User: The target is the transcriptional regulator MraZ from Oscillospiraceae, possibly just one domain of it.

Target sequence: MLMGQYEHSIDPKNRINFPAKFREQLGESFILTVGLDECVAVYSAEEWDKLEQKINQLPMSRGRSIKRYFFSNAVTVEPDKQGRILLPTHLREYAHLEKDVIVTGASDHAEIWDVTRWQNYIGHLTSESVAEELDSLEF

Starting nanobody, numbered sequentially like the target: QVQLVESGGGLVQSGDSLRLSCTASGRTFRDFIMGWYRQAPGKRRELVADIYSSGYAFYADSVKGRFTISRDNTKDTVYLQMNSLKPEDTAVYYCNALNLEEARDYWGKGTQVTVSS

This is the structural model for those sequences.
């Protein structure tokens, strides 16, 4: 389970030091793609396969559009000896990643956000909207 | 427990425009891929357009260039602007919200759009 937030900076070679705790859970290589929001989504190989299987259960026209969104933008990365990963240009542009980023856990995947966009996203969350979400889940 | 309420359907003339709205409640709206589907009598329900929280949108070929999907994440609402309507666009239009992590979607009751020639 991927939990927590870590601040990092993108280096001159467009790399970030990816959190060691997340690297242990994601494996030796993992997949970067577009998120549902303007962020980069990060999956282990296992969770990536599960996502594909869930998409394959959808009607063909819907599954096709969703596969184009996630799979056409996907790249596999391996951290270097220092634990850094390269952020591809198309994903940096999609998520507007320039300097400072937040790497956050979202249970079955991680997300990489521009710090300012993350702060704006968090600032729009309220206790009421979270409470409504919990009520809609069958707890 | 997501509720979806569509509005904006009606009877219009060929060439006219309509704007459909769908308001969601019960869950965090940003977690959903929102979409519009339509079903004409005797036909299968077909995807019209999808939109992600990022604003990225996908359109069926039959509506591309005429329809625009948009969403307002602060109002938990998705819109379908339908321009240059044709009689072939006559259908019940359904709002759909998909949560990929749960592999579960939710449907509105639908709103009728009728385009006369």
């Amino acid at each position: 389970m991927l939990m927590g937030q870590y601040e990092h900076s993108i280096d001159p070679k467009n790399r970030i030091n990816f959190p060691a705790k997340f690297r242990e859970q994601l494996g030796e290589s993992f997949i970067l793609t577009v998120g549902l929001d303007e962020c980069v989504a990060v999956y282990s190989a296992e969770e990536w396969d599960k996502l594909e299987q869930k998409i394959n259960q959808l009607p063909m026209s819907r599954g096709r559009s969703i596969k184009r969104y996630f799979f056409s933008n996907a790249v596999t990365v391996e951290p270097d000896k220092q634990g850094r990963i390269l952020l591809p240009t198309h994903l940096r542009e999609y998520a507007h990643l320039e300097k400072d980023v937040i790497v956050t856990g979202a249970s079955d995947h991680a997300e990489i956000w521009d710090v300012t966009r993350w702060q704006n996203y968090i600032g729009h969350l309220t206790s009421e909207s979270v409470a409504e979400e919990l009520d809609s889940l069958e707890f | 427990q997501v509720q979806l309420v569509e509005s904006g359907g009606g009877l219009v003339q060929s060439g006219d425009s309509l704007r459909l709205s769908c308001t969601a409640s019960g869950r965090t709206f940003r977690d959903f891929i929102m979409g519009w589907y339509r079903q004409a009598p005797g036909k299968r329900r077909e995807l019209v357009a999808d939109i992600y929280s990022s604003g990225y949108a996908f359109y069926a070929d039959s509506v591309k260039g005429r329809f625009t999907i948009s969403r307002d994440n602060t109002k938990d609402t998705v819109y379908l602007q339908m321009n240059s309507l044709k009689p072939e666009d006559t259908a019940v239009y359904y709002c759909n919200a998909l949560n990929l992590e749960e592999a579960r979607d939710y449907w509105g009751k639908g709103t009728q759009v009728t385009v006369s020639s």

Reply: Every structure and change in binding described here is a prediction, with nothing measured.

User: The first round is Arg30Tyr + Asp50Gly. In the nanobody, CDR1's Arg30 forms a salt bridge with target Asp37 and rests against Tyr121. CDR2's Asp50 pairs with target Arg62 and hydrogen-bonds to Ser65. What happens?

Reply: The variant is far less likely to bind, by the model, so the starting design remains the current lead. No reliable pose emerges. Both swaps remove a charge pair, and either or both could be responsible.

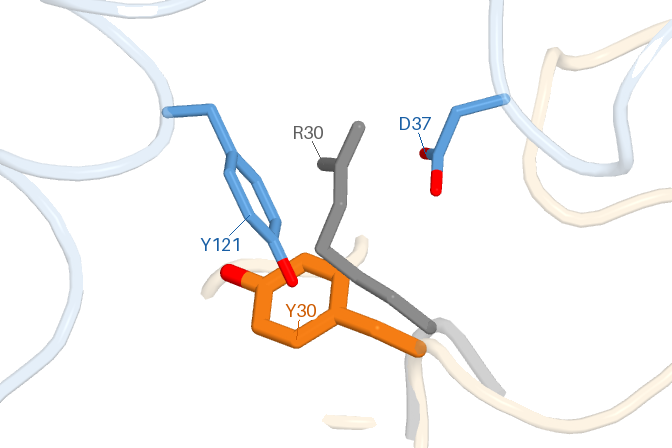
Arg30Tyr, overlaid on the earlier pose near target Asp37 and Tyr121, with the old side chain gray, the new one orange and target residues blue. These views use one predicted model apiece and draw its polar contacts as dashes; only those that persist from model to model count as bonds in the text.

User: What about Ser53Ala + Ala103Val? Ser53, in CDR2, makes a backbone-to-backbone hydrogen bond with target Leu36 and touches Asp37. Ala103, in CDR3, lies against target Lys54.

Reply: That brings a large predicted gain, and both swaps enter the current lead. Ala53 keeps the serine's contacts, while Val103 reaches target Gln57 as well as Lys54. Elsewhere, binder Thr74 meets target His124, Asp50 lets go of Ser65, and Leu100 leaves Ile66. The valine may cover the target helix better, though this round cannot separate the swaps.

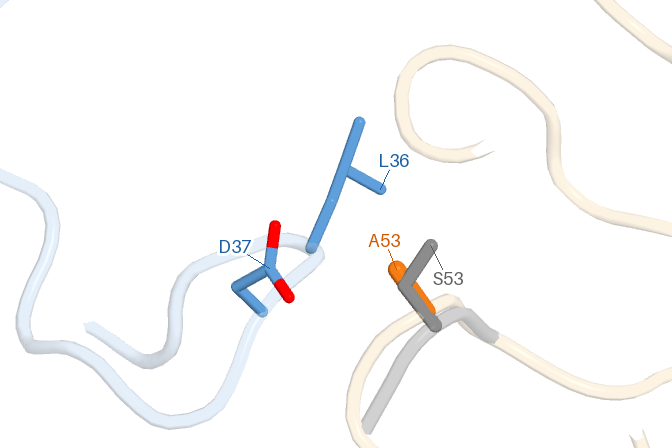
Ser53Ala beside target Leu36 and Asp37.

User: Next is Tyr52Glu + Ser54Lys, in CDR2. Tyr52 sits against target Leu36 and Tyr69. Ser54 bonds to the backbone of target Leu36, touches Asp37 and Glu38, and hydrogen-bonds to Tyr69 and Tyr94.

Reply: The predicted loss is large, and the model cannot place the nanobody with confidence. Glutamate probably suits that hydrophobic patch poorly, and lysine may be too long for the serine's niche despite the acidic neighbors.

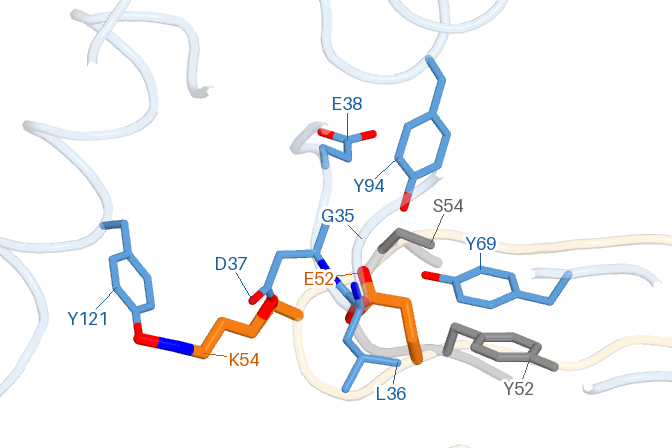
Tyr52Glu + Ser54Lys near target Leu36, Asp37, Glu38, Tyr69 and Tyr94.

User: And Arg30Asn + Ile33Leu, in CDR1? Arg30 still holds target Asp37 and Tyr121. Ile33 contacts target Leu36 and Ile66, with a backbone hydrogen bond to Arg62.

Reply: By the model, this one is much less likely to bind, and its pose is uncertain. Asparagine lacks arginine's reach and charge, while leucine branches differently from isoleucine and may fit less snugly. The blame cannot be divided.

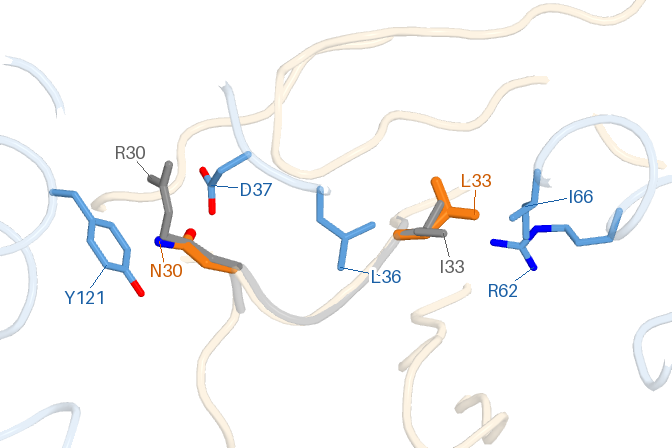
Arg30Asn + Ile33Leu, overlaid on the earlier pose near target Leu36, Asp37, Arg62, Ile66 and Tyr121.

User: In CDR3, Asn96 hydrogen-bonds to target Arg62, and Leu98 nestles against target Leu58 and Arg62. How does Asn96Phe + Leu98Ile fare?

Reply: It suffers a large predicted loss, with no dependable pose. Phenylalanine cannot make the asparagine's hydrogen bond, and its bulk, together with the reshaped side chain at 98, may crowd Arg62.

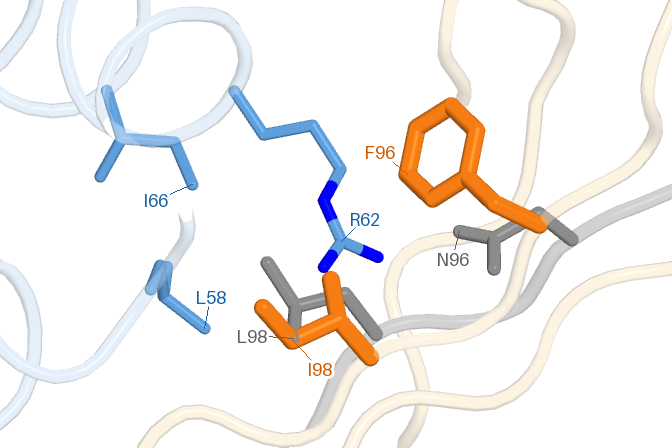
Asn96Phe + Leu98Ile near target Leu58, Arg62 and Ile66.

User: What does Thr28Asn + Arg30Leu do? In the current lead, CDR1's Thr28 has no stable contact with the target, and Arg30 engages target Asp37 and Tyr121.

Reply: It makes the nanobody less likely to bind, by the model. Asn28 picks up a backbone hydrogen bond with target Glu133, and Leu30 still leans on Tyr121, but the link to Asp37 is gone. Losing that salt bridge is a plausible cause, though the swaps come together.

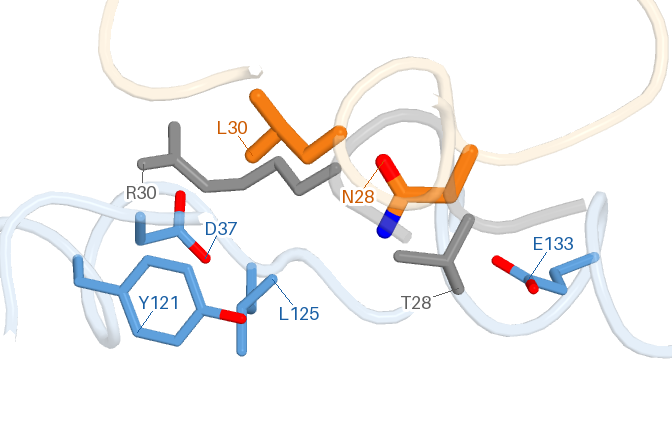
Thr28Asn + Arg30Leu near target Asp37, Tyr121, Leu125 and Glu133.

User: Now Ile33Tyr + Asp50Ser. Binder Ile33 lies against target Leu36 and Ile66, with its backbone bond to Arg62, and binder Asp50 forms a salt bridge with that same arginine.

Reply: The result is a large predicted loss, without a trustworthy pose. Tyrosine may be too big for the isoleucine's space, and serine gives up the charge pair while offering little surface in return.

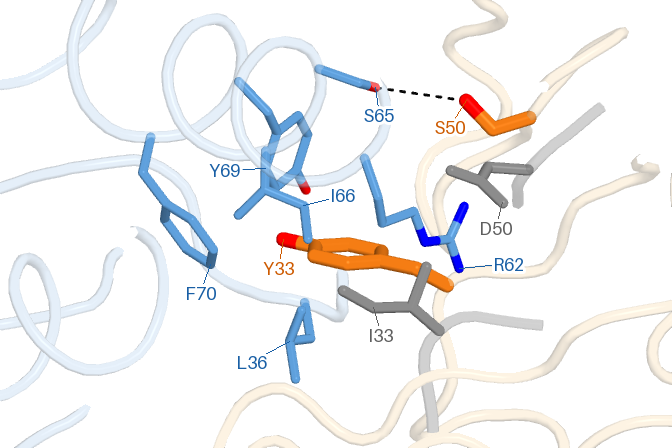
Ile33Tyr + Asp50Ser near target Leu36, Arg62, Ser65 and Ile66.

User: How about Asp31Glu + Phe58Asn? Asp31, in CDR1, only grazes target Leu36. The binder's Phe58, in CDR2, rests on target Ser65.

Reply: This pair is more likely to bind, by the model, and both swaps join the current lead. Glu31 remains at the fringe of Leu36, while Asn58 hydrogen-bonds to Ser65. An amide may suit that hydroxyl better than a ring does, but neither swap is tested alone.

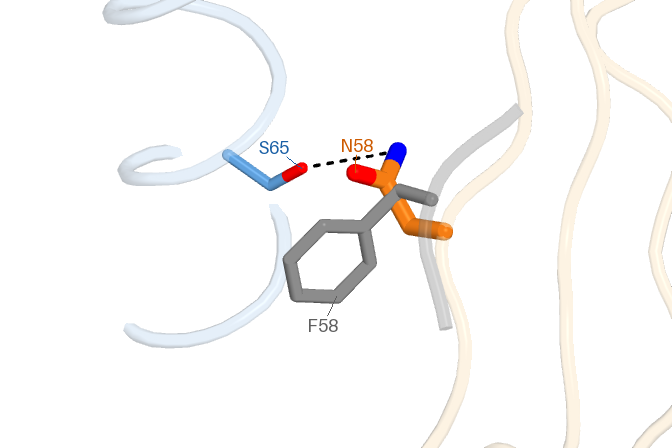
Phe58Asn beside target Ser65.

User: Then comes Asp50Phe by itself. In the current lead, binder Asp50 makes only glancing contact with target Arg62.

Reply: It yields a predicted gain and is carried forward. Phe50 settles against target Arg62, Ser65 and Ile66. Binder Tyr52 now reaches Ile66 too, while Val103 loses a contact with target Leu58. The ring probably fills space that aspartate leaves open, and an aromatic face can lie favorably against arginine.

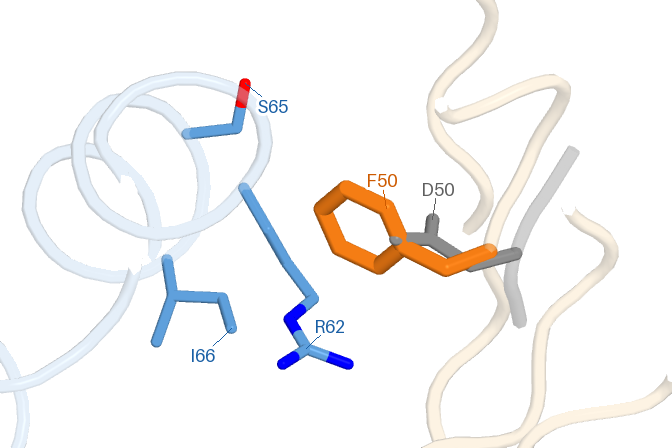
Asp50Phe beside target Arg62, Ser65 and Ile66.

User: What of Glu101Phe, in CDR3? Glu101 forms a salt bridge with target Lys54 but also sits near the like charge of Asp108.

Reply: Predicted binding is about the same, so the current lead keeps Glu101. Phe101 contacts target Leu36, Leu51 and His109 and has a backbone hydrogen bond with Lys54. New packing and relief from repulsion may roughly offset the lost salt bridge.

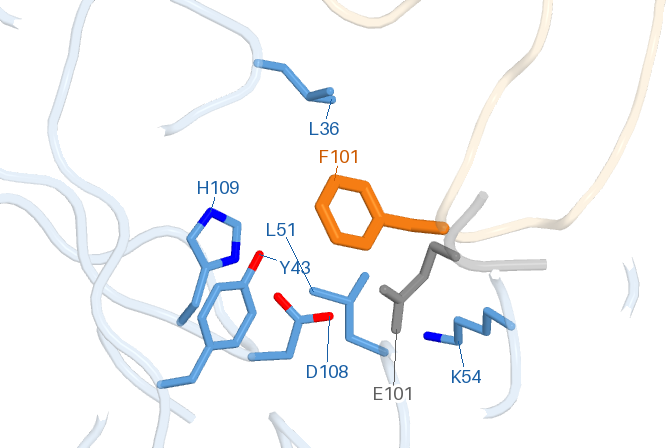
Glu101Phe among target Leu36, Leu51, Lys54, Asp108 and His109.

User: And Tyr52Asn + Val103Thr? Binder Tyr52 now covers target Leu36, Ile66 and Tyr69, and Val103 lies against target Lys54 and Gln57.

Reply: The model finds it far less likely to bind and settles on no clear pose. Both swaps make a packing side chain more polar. Removing the ring from a hydrophobic patch looks the more disruptive, but the threonine may contribute.

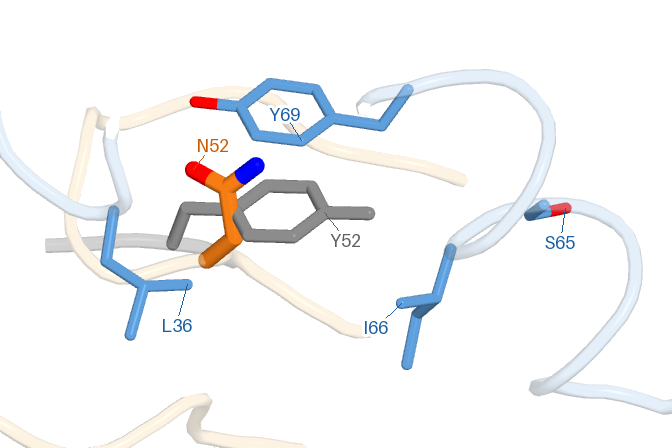
Tyr52Asn, overlaid on the earlier pose near target Leu36, Ser65, Ile66 and Tyr69.

User: What happens with Ser54His? The binder's serine still bonds to the backbone of target Leu36, touches Asp37 and Glu38, and hydrogen-bonds to Tyr69 and Tyr94.

Reply: There is a large predicted loss. Yet His54 keeps all those contacts and adds packing against both tyrosines, while binder Glu101 loses its salt bridge to target Lys54. The contacts do not readily explain so big a drop. The niche may be too tight for a ring, which would also fit the earlier result with lysine.

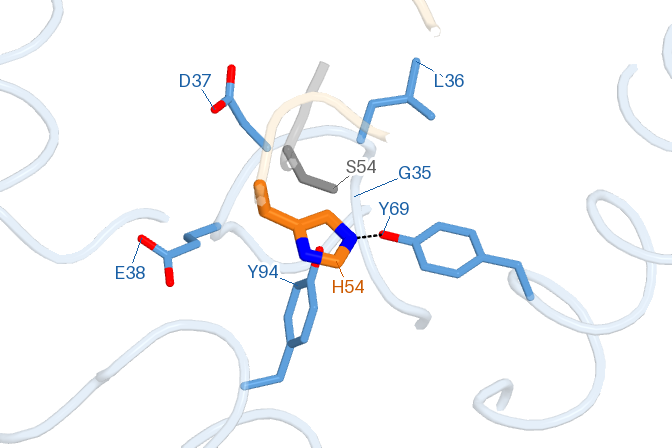
Ser54His among target Leu36, Asp37, Glu38, Tyr69 and Tyr94.

User: Ala53Ser restores a starting residue. Binder Ala53 has the backbone bond to target Leu36 and touches Asp37. Does it matter?

Reply: Predicted binding is essentially unchanged, and the current lead stays. Ser53 makes the same contacts, probably because the hydrogen bond needs only the backbone. This suggests that Val103 supplied the second round's gain, although other positions have changed since.

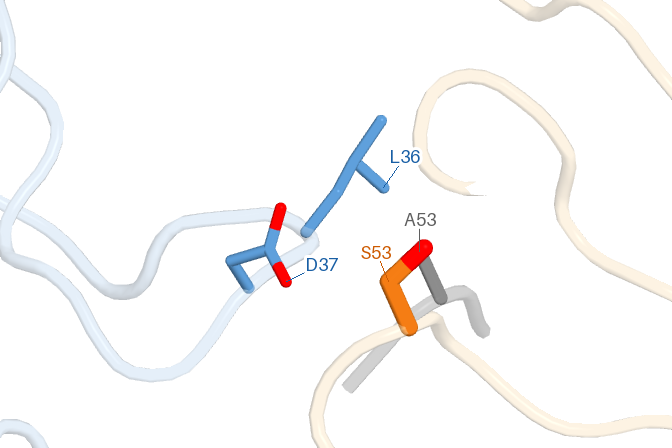
Ala53Ser beside target Leu36 and Asp37.

User: What about Phe50Asp + Glu101Phe? Binder Phe50 lies on target Arg62, Ser65 and Ile66, and Glu101 pairs with target Lys54, close to Asp108.

Reply: Together they give a predicted loss. Asp50 finds no lasting contact, and Phe101 sits as it did before, against target Leu36, Leu51 and His109. Binder Tyr52 loses Ile66, while Leu100 regains it and Asn58 regains a hydrogen bond to Ser65. Since Glu101Phe alone is neutral, removing the ring at 50 is the likely cause.

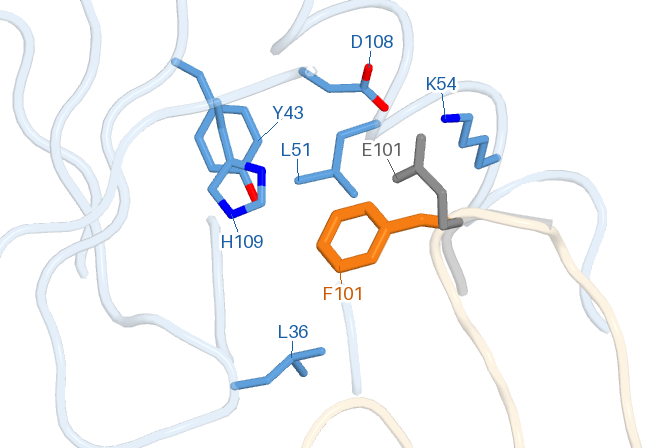
Glu101Phe near target Leu36, Leu51, Lys54, Asp108 and His109.

User: How does Arg30Trp + Tyr52Trp do? Binder Arg30 holds target Asp37 and Tyr121, and Tyr52 spans target Leu36, Ile66 and Tyr69.

Reply: It is much less likely to bind, by the model, and has no convincing pose. Tryptophan at 30 cannot form the salt bridge, and at 52 it may be too broad. Either could account for the result.

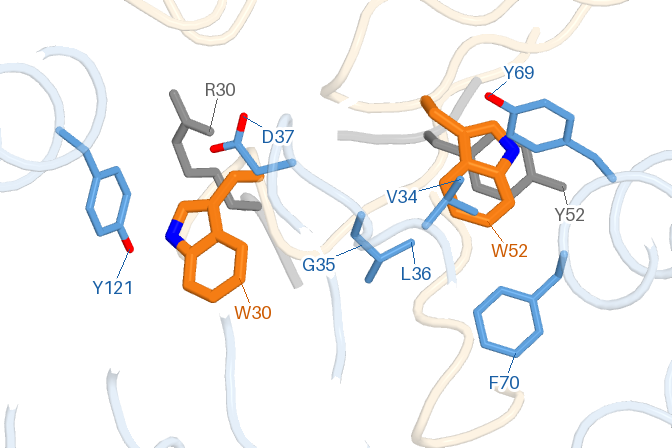
Arg30Trp + Tyr52Trp near target Leu36, Asp37, Tyr69, Phe70 and Tyr121.

User: Which design comes out best, and what does this target want?

Reply: The best is the current lead, carrying Asp31Glu + Asp50Phe + Ser53Ala + Phe58Asn + Ala103Val. It shows a large predicted gain over the start, with a confidently modelled interface.

Final sequence: QVQLVESGGGLVQSGDSLRLSCTASGRTFREFIMGWYRQAPGKRRELVAFIYASGYANYADSVKGRFTISRDNTKDTVYLQMNSLKPEDTAVYYCNALNLEEVRDYWGKGTQVTVSS

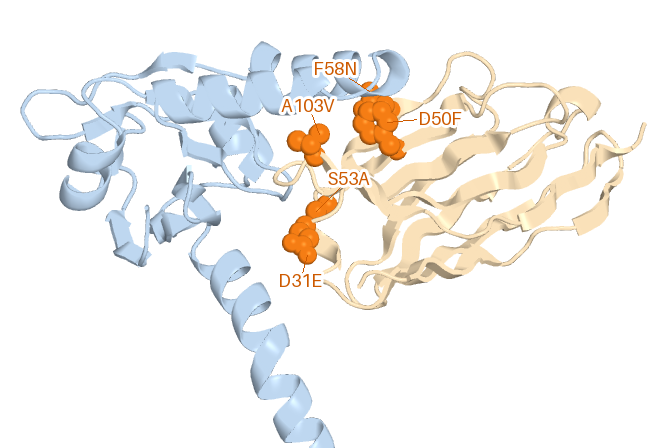
The whole final complex, with the target pale blue, the binder pale orange and side chains that differ from the start as orange spheres.

The predictions favor a hydrophobic center, with binder Ile33, Phe50 and Tyr52 covering target Ile66 and nearby Leu36, Arg62 and Tyr69. The best-supported improvement is phenylalanine over aspartate at 50. Target Arg62 also takes polar contacts from binder Tyr37, Asn96 and Asp105, and packing from Leu47 and Leu98. Binder Leu100 covers target Leu51, Ile55 and Phe70, Tyr56 rests on Tyr69, and valine appears to suit 103, beside target Lys54 and Gln57.

At the target's loop from Leu36 to Glu38, the predictions favor small residues at binder positions 53 and 54, where the backbones pair: alanine or serine at 53, and serine at 54. They also favor arginine at 30, facing Asp37. Position 101 accepts glutamate or phenylalanine. Glu31 and Asn58 arrive with a predicted gain, but neither holds a steady contact in the final model.

The clearest thing to avoid is bulk at binder position 54. Every variant that replaces Arg30, Ile33 or Tyr52, or changes Asn96 and Leu98 together, also shows a predicted loss, though those swaps all come in pairs and their individual costs remain uncertain.